The target is adenylylsulfate kinase from Pseudomonadota.

Target sequence: MIIWITGMSGAGKTTIAKALLKILKPDLPQTILVDGDEVRTLFGNDLGYEESQRKKQIYRLQRIAKWLDASDMLVIVAALYSHPDLLNWNRQNFSKYFEVYVQASIGFLQERDSKGLYEGAKLGKINNVVGIDIPWHEPAKSDMKVDATLIENPTTIASRIKNLCAQMLTLEV

Starting binder: QDDEEDEEEYEKLFDRMKKDAKEFLKDEIKNEEELLKLLLEVFKILQKYNYDAEFFEFMIEQTQKELDELKQ

Co-folded model of the target and the binder:
């Protein structure tokens, strides 16, 4: 099964993904987190951040997730770049699939800007930032949407994800 | 005895995961050495974030063993 968590940089998707791993792992030891930034390091940072390269990165995440799913893992994916075609591929190709969109306005992300990413883009020091010079393709069909502006506890969000996908997780005992 | 049964089960799973990785990641890998290097790094990353130390310790050791055999 795949739980796919997507959102722009700084929206909180990795924090939510880690919280979800922590609450699922005790009852579902086959739970694995695949983080997009970790996968970039895995492949020697060979892919850039241009939109075409971001699509290739998602293609790579999809194949790793498919491989782990075929090995009976419960796979949590934290992925930044989103596109309708890529999300549709997920729905068609994973045995069980639950999609979480961590929504935040660009203004909210710019105010939080913990990585200096959006400021660097404004100053022309950083290019290829999703939501600035790369369009954000907002997910339209996610199973769950999280409003990041509410600044909720990540464990509370993770518990809500777990509850909404309980039938898929077979957590009845 | 239980340790031997666990190792046999892990070996079967390793062989299956390696075979499946060749299929699902065929566009990302060019040869057996690249496959084994990729598996080694994937298992190390997954071990870092996951609590099943025995499983990933076995997978890392088996992958390293096969990689060392290729370099002989």
């Amino acid at each position: 099964m795949i739980i796919w968590i997507t959102g722009m940089s700084g929206a909180g998707k990795t924090t939510i993904a880690k919280a979800l791993l922590k609450i699922l792992k005790p009852d579902l030891p086959q739970t694995i987190l695949v983080d997009g930034d970790e996968v970039r390091t895995l492949f020697g940072n060979d892919l850039g951040y241009e939109e075409s390269q971001r699509k290739k990165q998602i293609y790579r995440l999809q194949r790793i997730a498919k491989w782990l799913d075929a090995s009976d893992m419960l796979v949590i994916v934290a992925a930044l770049y989103s596109h309708p075609d890529l999300l549709n591929w997920n729905r068609q190709n994973f045995s069980k699939y639950f999609e979480v969109y961590v929504q935040a306005s660009i203004g909210f992300l710019q105010e939080r800007d913990s990585k200096g990413l959006y400021e660097g883009a404004k100053l022309g020091k950083i290019n290829n930032v999703v939501g600035i010079d790369i369009p954000w393709h907002e997910p339209a069909k996610s199973d769950m949407k999280v409003d990041a502006t509410l600044i909720e506890n990540p464990t509370t969000i993770a518990s809500r994800i777990k509850n909404l996908c309980a039938q898929m997780l077979t957590l009845e005992v | 005895q239980d340790d031997e049964e666990d190792e046999e089960e892990y070996e079967k799973l390793f062989d299956r995961m390696k075979k499946d990785a060749k299929e699902f990641l065929k566009d990302e890998i060019k040869n057996e050495e690249e496959l084994l290097k990729l598996l080694l790094e994937v298992f190390k990353i997954l071990q870092k974030y996951n609590y099943d130390a025995e499983f990933f310790e076995f997978m890392i050791e088996q992958t390293q063993k096969e990689l060392d055999e290729l370099k002989q």

Nothing here is measured in the lab; every structure and every outcome is a computed prediction.

For the Arg16Lys mutant, we'd expect binding on par with the parent sequence, meaning the best design so far. Arg16, in the binder's first helix, has no steady contact, whereas lysine hydrogen-bonds to the backbone of target Ala70. Elsewhere, binder Tyr51 loses touch with target Lys25. The exchange conserves the charge and brings no clear gain, so arginine stays.

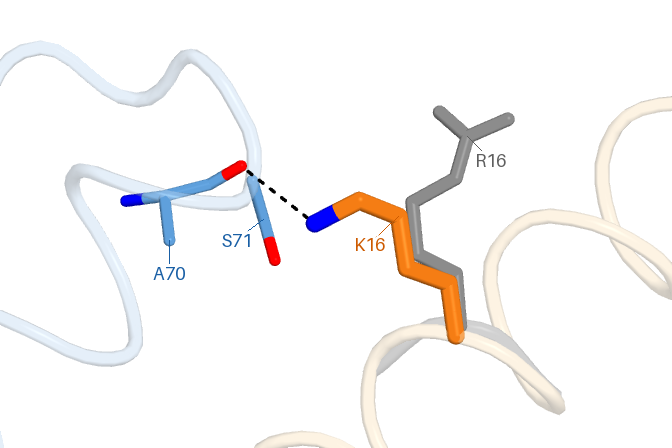
Arg16Lys beside target Ala70 and Ser71, with the old side chain in gray, the new one in orange and target residues in blue. Only one of the repeated predictions is pictured each time, with dashes for its possible hydrogen bonds; the text counts only contacts that most of the models share.

Swap in Val42Trp, Phe43Leu and Phe56Leu, and the predicted binding is far weaker. In the parent sequence, Val42 of the second helix sits against target Leu42 and Trp67, Phe56 of the third helix rests on target Ile32, and the binder's Phe43 has no steady partner. The mutant cannot be placed with confidence. Tryptophan may crowd a space that suits valine, but two lost aromatic rings could matter too.

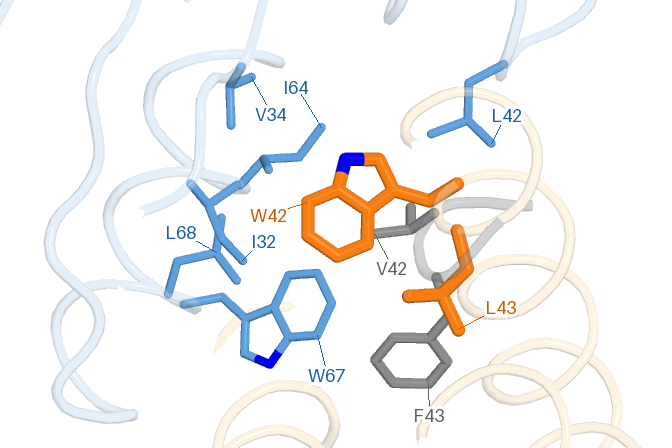
Val42Trp and Phe43Leu, with target Ile32, Leu42, Ile64 and Trp67.

Carrying Glu28Leu, the binder is predicted to bind better than the parent sequence. Glu28, in the first helix, lies against target Phe43 and forms a salt bridge with target Arg60. Leucine gives up the charge pair but packs against both residues and target Tyr59 as well. Binder Asp27 also settles against Tyr59, and the binder's own Phe43 reaches target Trp67. Two aromatic rings and the aliphatic stem of an arginine apparently make better company for a hydrocarbon than for a carboxylate. This mutant becomes the parent sequence.

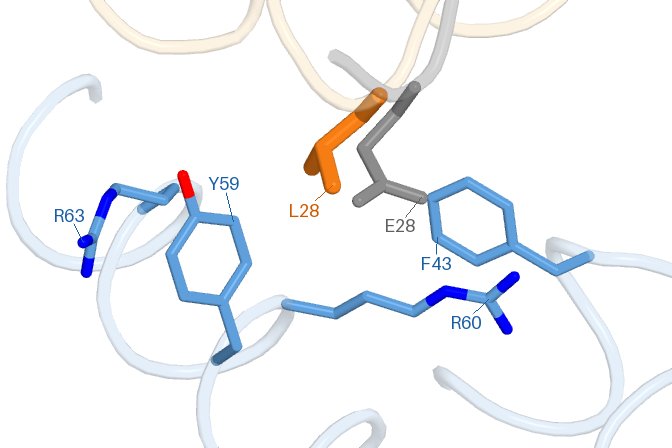
Glu28Leu among target Phe43, Tyr59, Arg60 and Arg63.

Adding Phe24Leu and Asp52Gln should make binding much weaker. Phe24, in the first helix, lies across target Lys66, Trp67 and Ala70, while Asp52 is a loop residue with no steady target contact. No reliable pose emerges for the mutant, so there are no new contacts to inspect. Either a change in packing or a disturbed loop could be responsible, and the pair doesn't tell us which.

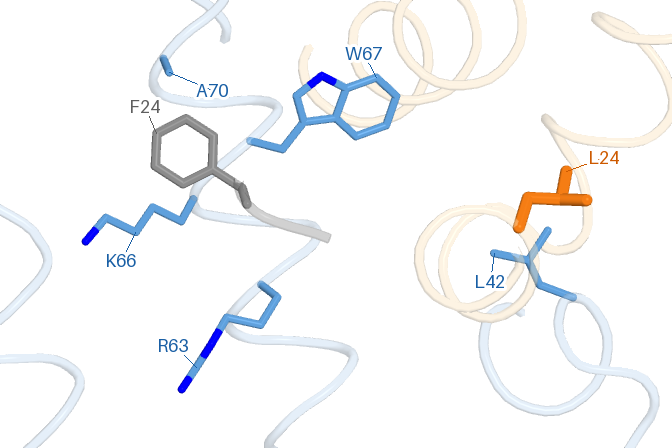
Phe24Leu, with the mutant laid onto the earlier pose, near target Lys66, Trp67 and Ala70.

With Leu28Val and Phe56Leu, affinity will probably fall sharply. Valine keeps leucine's neighbors, target Phe43, Tyr59 and Arg60, and adds Arg63. Phe56 rests on target Met73 in this parent sequence, but leucine there finds no steady partner, and binder Phe43 comes away from target Trp67. The lost aromatic contacts may be the cost, although valine is also a poorer helix former than leucine.

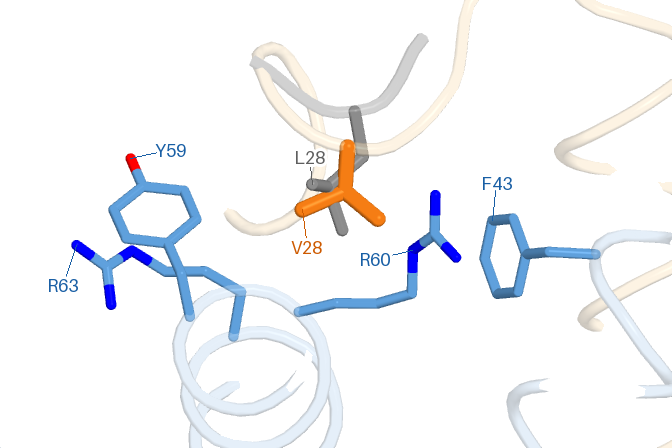
Leu28Val with target Phe43, Tyr59, Arg60 and Arg63.

For Arg16Lys, now on the Leu28 background, we'd expect binding to match the parent sequence. Lysine again reaches the backbone of target Ala70, where arginine has no steady contact. A hydrogen bond from a flexible surface side chain probably gains little over one to water, and the edit is not kept.

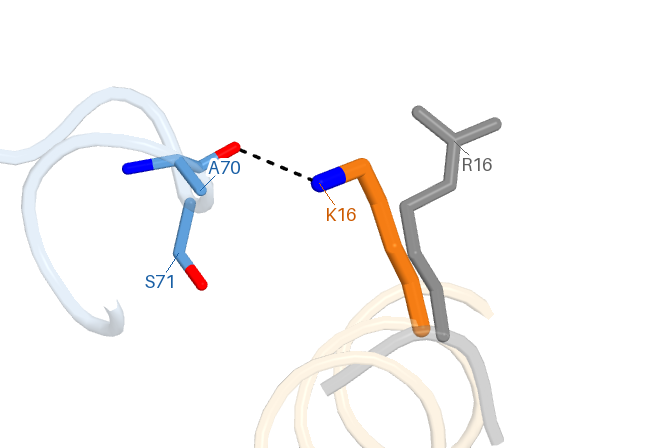
Arg16Lys next to target Ala70 and Ser71.

Put in Ala21Gly and Tyr51Glu, and the modelled binding ends up far weaker. The methyl group of Ala21, in the first helix, sits against target Trp67, which glycine hardly reaches. In the binder's loop, Tyr51 leans on target Lys25, but glutamate makes no steady contact despite its complementary charge. Binder Phe43 also loses Trp67. Both edits remove packing surface, and glycine may loosen the helix besides.

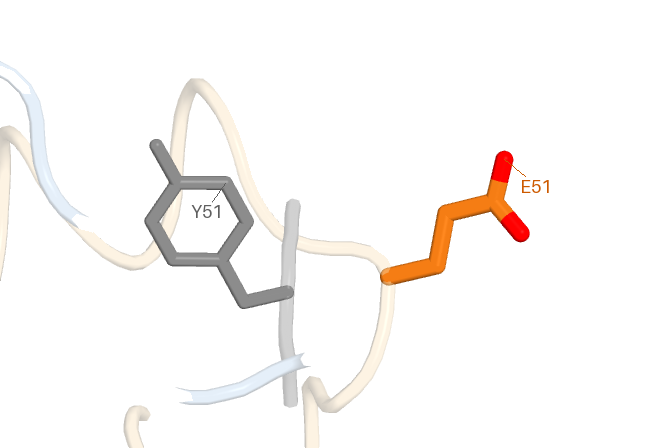
Tyr51Glu, with the old binder laid onto the new pose and no target residue close enough to draw.

Carrying Phe24Ile, Leu39Asp and Phe43Trp, the binder is expected to bind far worse than the parent sequence. All three original side chains touch target Trp67, Phe24 from the first helix and the other two from the second. The mutant has no dependable pose. A carboxylate at position 39 looks ill suited to this hydrophobic cluster, but the two changes of shape cannot be separated from it.

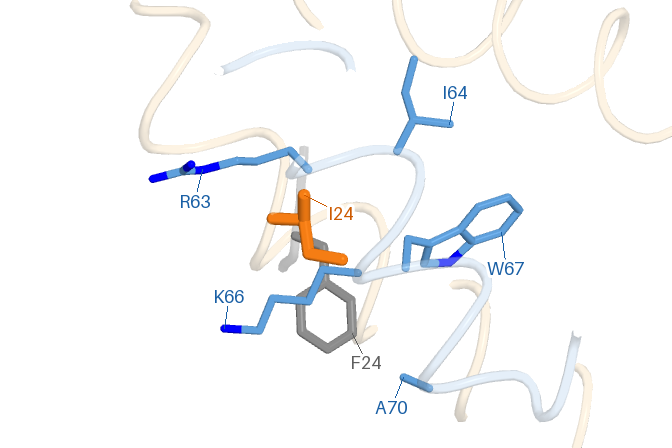
Phe24Ile near target Arg63, Lys66, Trp67 and Ala70.

Introducing Met17Asp and Leu46Ile should weaken binding greatly. Met17, in the first helix, packs against target Trp67 and Ser71 and has a backbone hydrogen bond to Trp67. Leu46, in the second helix, meets target Ile32. The prediction leaves this mutant's position uncertain. Short, charged aspartate is unlikely to cover the indole as methionine does, and isoleucine's branching may alter the fit at Ile32.

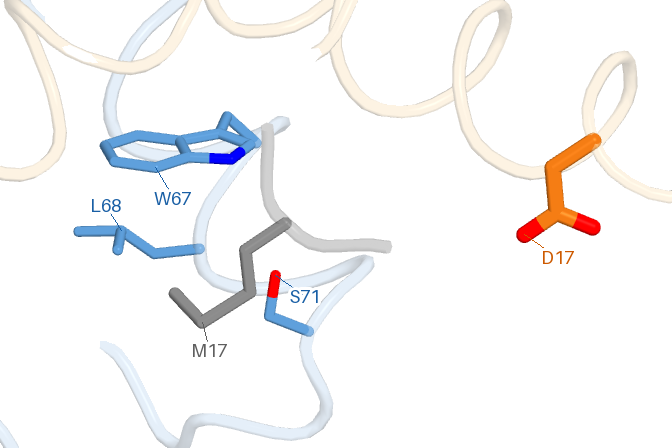
Met17Asp, with the mutant laid onto the earlier pose, beside target Trp67, Leu68 and Ser71.

With Leu25Thr and Val42Tyr, affinity will probably drop steeply. Binder Leu25, in the first helix, nestles among target Arg63, Ile64 and Trp67, and binder Val42 meets Trp67 from the second helix. No convincing complex is predicted for the mutant. Threonine is smaller and more polar than leucine, and tyrosine much larger than valine, so the pair may leave a gap in one place and crowding in another.

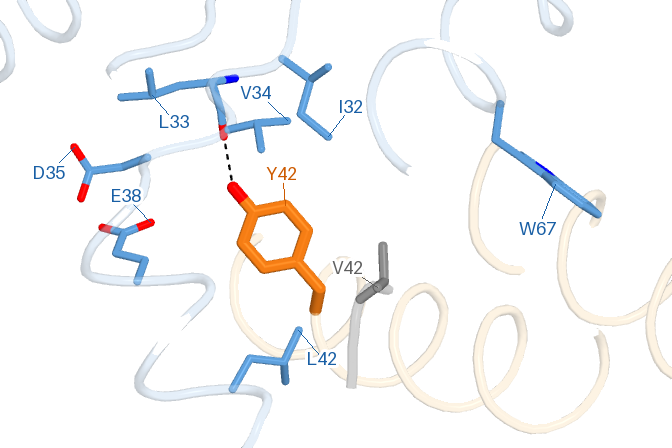
Val42Tyr with target Val34, Glu38, Leu42 and Trp67.

For the mutant with Leu13Gln and Ile45Met, we'd expect much stronger binding than for the parent sequence. Position 13, in the first helix, has no steady target contact before or after. Ile45, in the second helix, touches only target Leu42, whereas methionine extends to target Val34, Glu38 and Val39 as well. Binder Leu38 loses its contact with Leu42. The longer, flexible side chain offers a plausible explanation, since it can follow a largely nonpolar surface, but an indirect contribution from Gln13 cannot be excluded. Both edits go into the parent sequence.

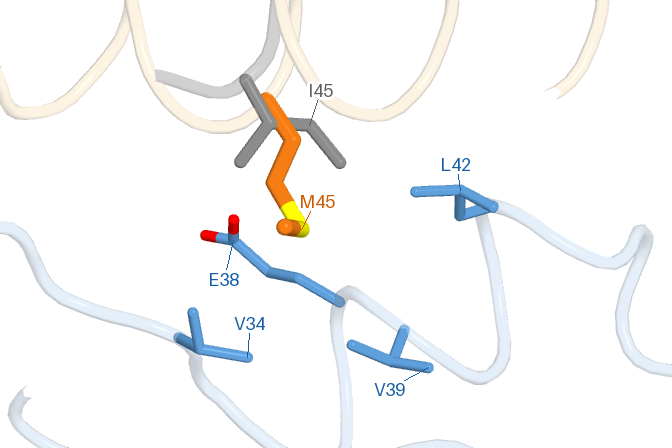
Ile45Met against target Val34, Glu38, Val39 and Leu42.

Swap in Ala21Gly, Leu28Phe and Phe43Asp, and the computed binding becomes far weaker. In the parent sequence, binder Ala21 and Phe43 both touch target Trp67, and Leu28 lies against target Tyr59 and Arg60. The mutant has no trustworthy pose. Glycine and aspartate would strip nonpolar cover from the tryptophan, so we cannot tell whether phenylalanine alone would fit at position 28.

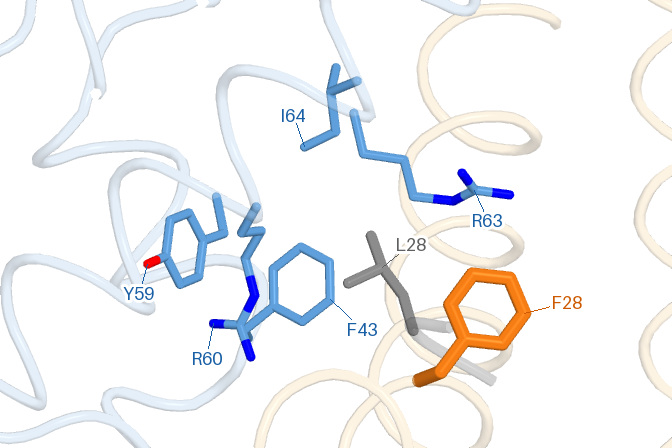
Leu28Phe among target Phe43, Tyr59, Arg60 and Ile64.

Carrying Met17Phe, Leu39Met and Glu41Lys, the binder is predicted to bind better than the parent sequence. Phe17 keeps methionine's contacts with target Trp67 and Ser71, including the backbone hydrogen bond, and adds target Met73, which binder Phe56 now leaves. Met39 sits on Trp67 as leucine does. Lys41, in the second helix, still packs against target Leu42 and also hydrogen-bonds to its backbone, a donor role that glutamate's carboxylate cannot fill. Meanwhile binder Arg16 bonds to the backbone of target Ala70, and binder Asp20 touches Ala70 and bonds to Ser71. The gain may come from broader packing, the new polar contacts or both, and all three edits are carried forward.

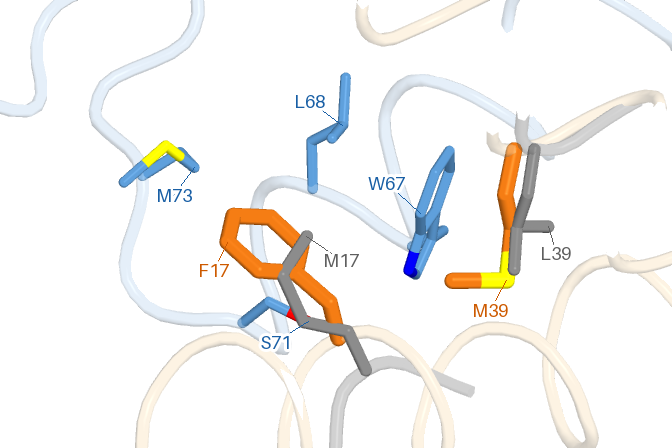
Met17Phe and Leu39Met with target Trp67, Leu68, Ser71 and Met73.

Adding Asp3Glu should make essentially no difference to binding. This loop position near the binder's N-terminus has no steady target contact with either acid, and the charge is unchanged. The parent sequence keeps its aspartate.

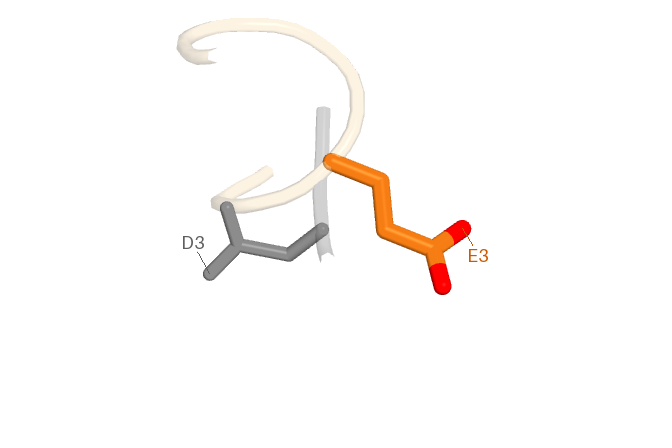
Asp3Glu, with no target residue near enough to be drawn.

With Phe17Val and Val42Trp, affinity will probably decrease a great deal. Val17 retains the packing and backbone hydrogen bond with target Trp67 but no longer reaches Ser71 or Met73. Trp42 touches target Leu42 and Ile64 in addition to Trp67, yet the hydrogen bonds from binder Arg16, Asp20 and Lys41 all disappear. The bulky ring may wedge the surfaces apart, or valine may be too short at position 17. Either way, extra neighbors for one side chain need not mean a better interface.

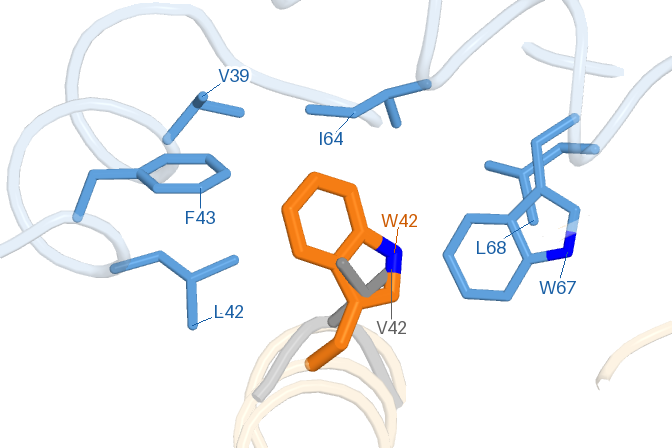
Val42Trp among target Leu42, Phe43, Ile64 and Trp67.

For the mutant with Phe24Asp and Tyr49Asn, we'd expect binding comparable to the parent sequence. Asp24 still touches target Lys66 and Trp67 but loses Ala70. Tyr49, in the second helix, packs against target Lys18, Leu21, Leu33 and Glu38, and asparagine keeps only its hydrogen bond to Glu38. The contacts don't explain why so much packing can go without a clear cost. Neither ring seems essential in this background, which cautions against blaming position 24 for the earlier setbacks with leucine and isoleucine. The edits are not kept.

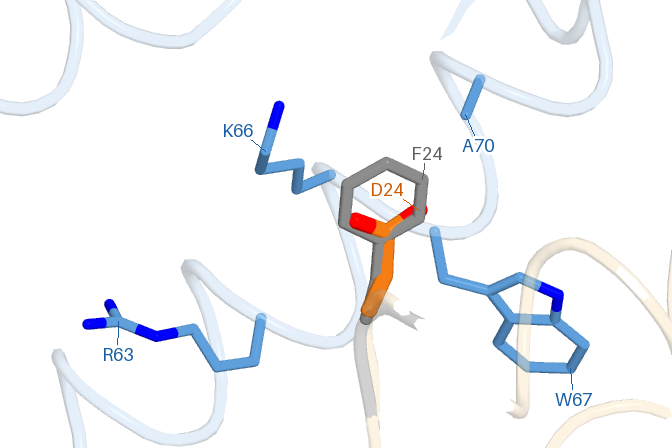
Phe24Asp beside target Arg63, Lys66, Trp67 and Ala70.

The best design overall combines Leu13Gln, Met17Phe, Glu28Leu, Leu39Met, Glu41Lys and Ile45Met. It has a confidently modelled interface and is predicted to bind far better than the starting binder.

Final binder: QDDEEDEEEYEKQFDRFKKDAKEFLKDLIKNEEELLKLMLKVFKMLQKYNYDAEFFEFMIEQTQKELDELKQ

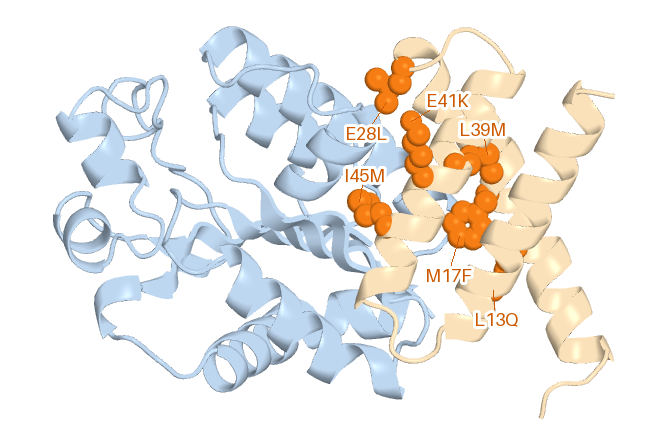
The whole final complex, with the target in pale blue, the binder in pale orange and the side chains that differ from the start as orange spheres.

The predictions favor a binder that surrounds target Trp67 with well-fitted nonpolar side chains from two helices. That means a large one at binder position 17, where phenylalanine also reaches target Met73, along with alanine at 21, leucine at 25, methionine or leucine at 39, a compact valine at 42 and phenylalanine at 43. To either side, they favor leucine over glutamate at 28, against target Tyr59 and Arg60, and a flexible methionine at 45, across target Val34, Glu38 and Leu42. Binder Leu46 and Phe56 cover target Ile32. Of the gains, only Glu28Leu is isolated by a single edit.

Polar contacts complete the modelled interface, with binder Asp20 bonding to target Ser71, Lys41 to the backbone of target Leu42, and Lys48 and Tyr49 to target Glu38. Positions 24 and 49 tolerate smaller polar residues, at least as a pair, and conservative changes at 3 and 16 do little. The edits to avoid, though each is seen only alongside others, are large aromatics at 42, glycine at 21, aspartate at 17, 39 or 43, and shorter side chains at 17, 25 or 56. Most of these would crowd or uncover the target's Trp67, or put a charge where the predictions favor close hydrophobic packing.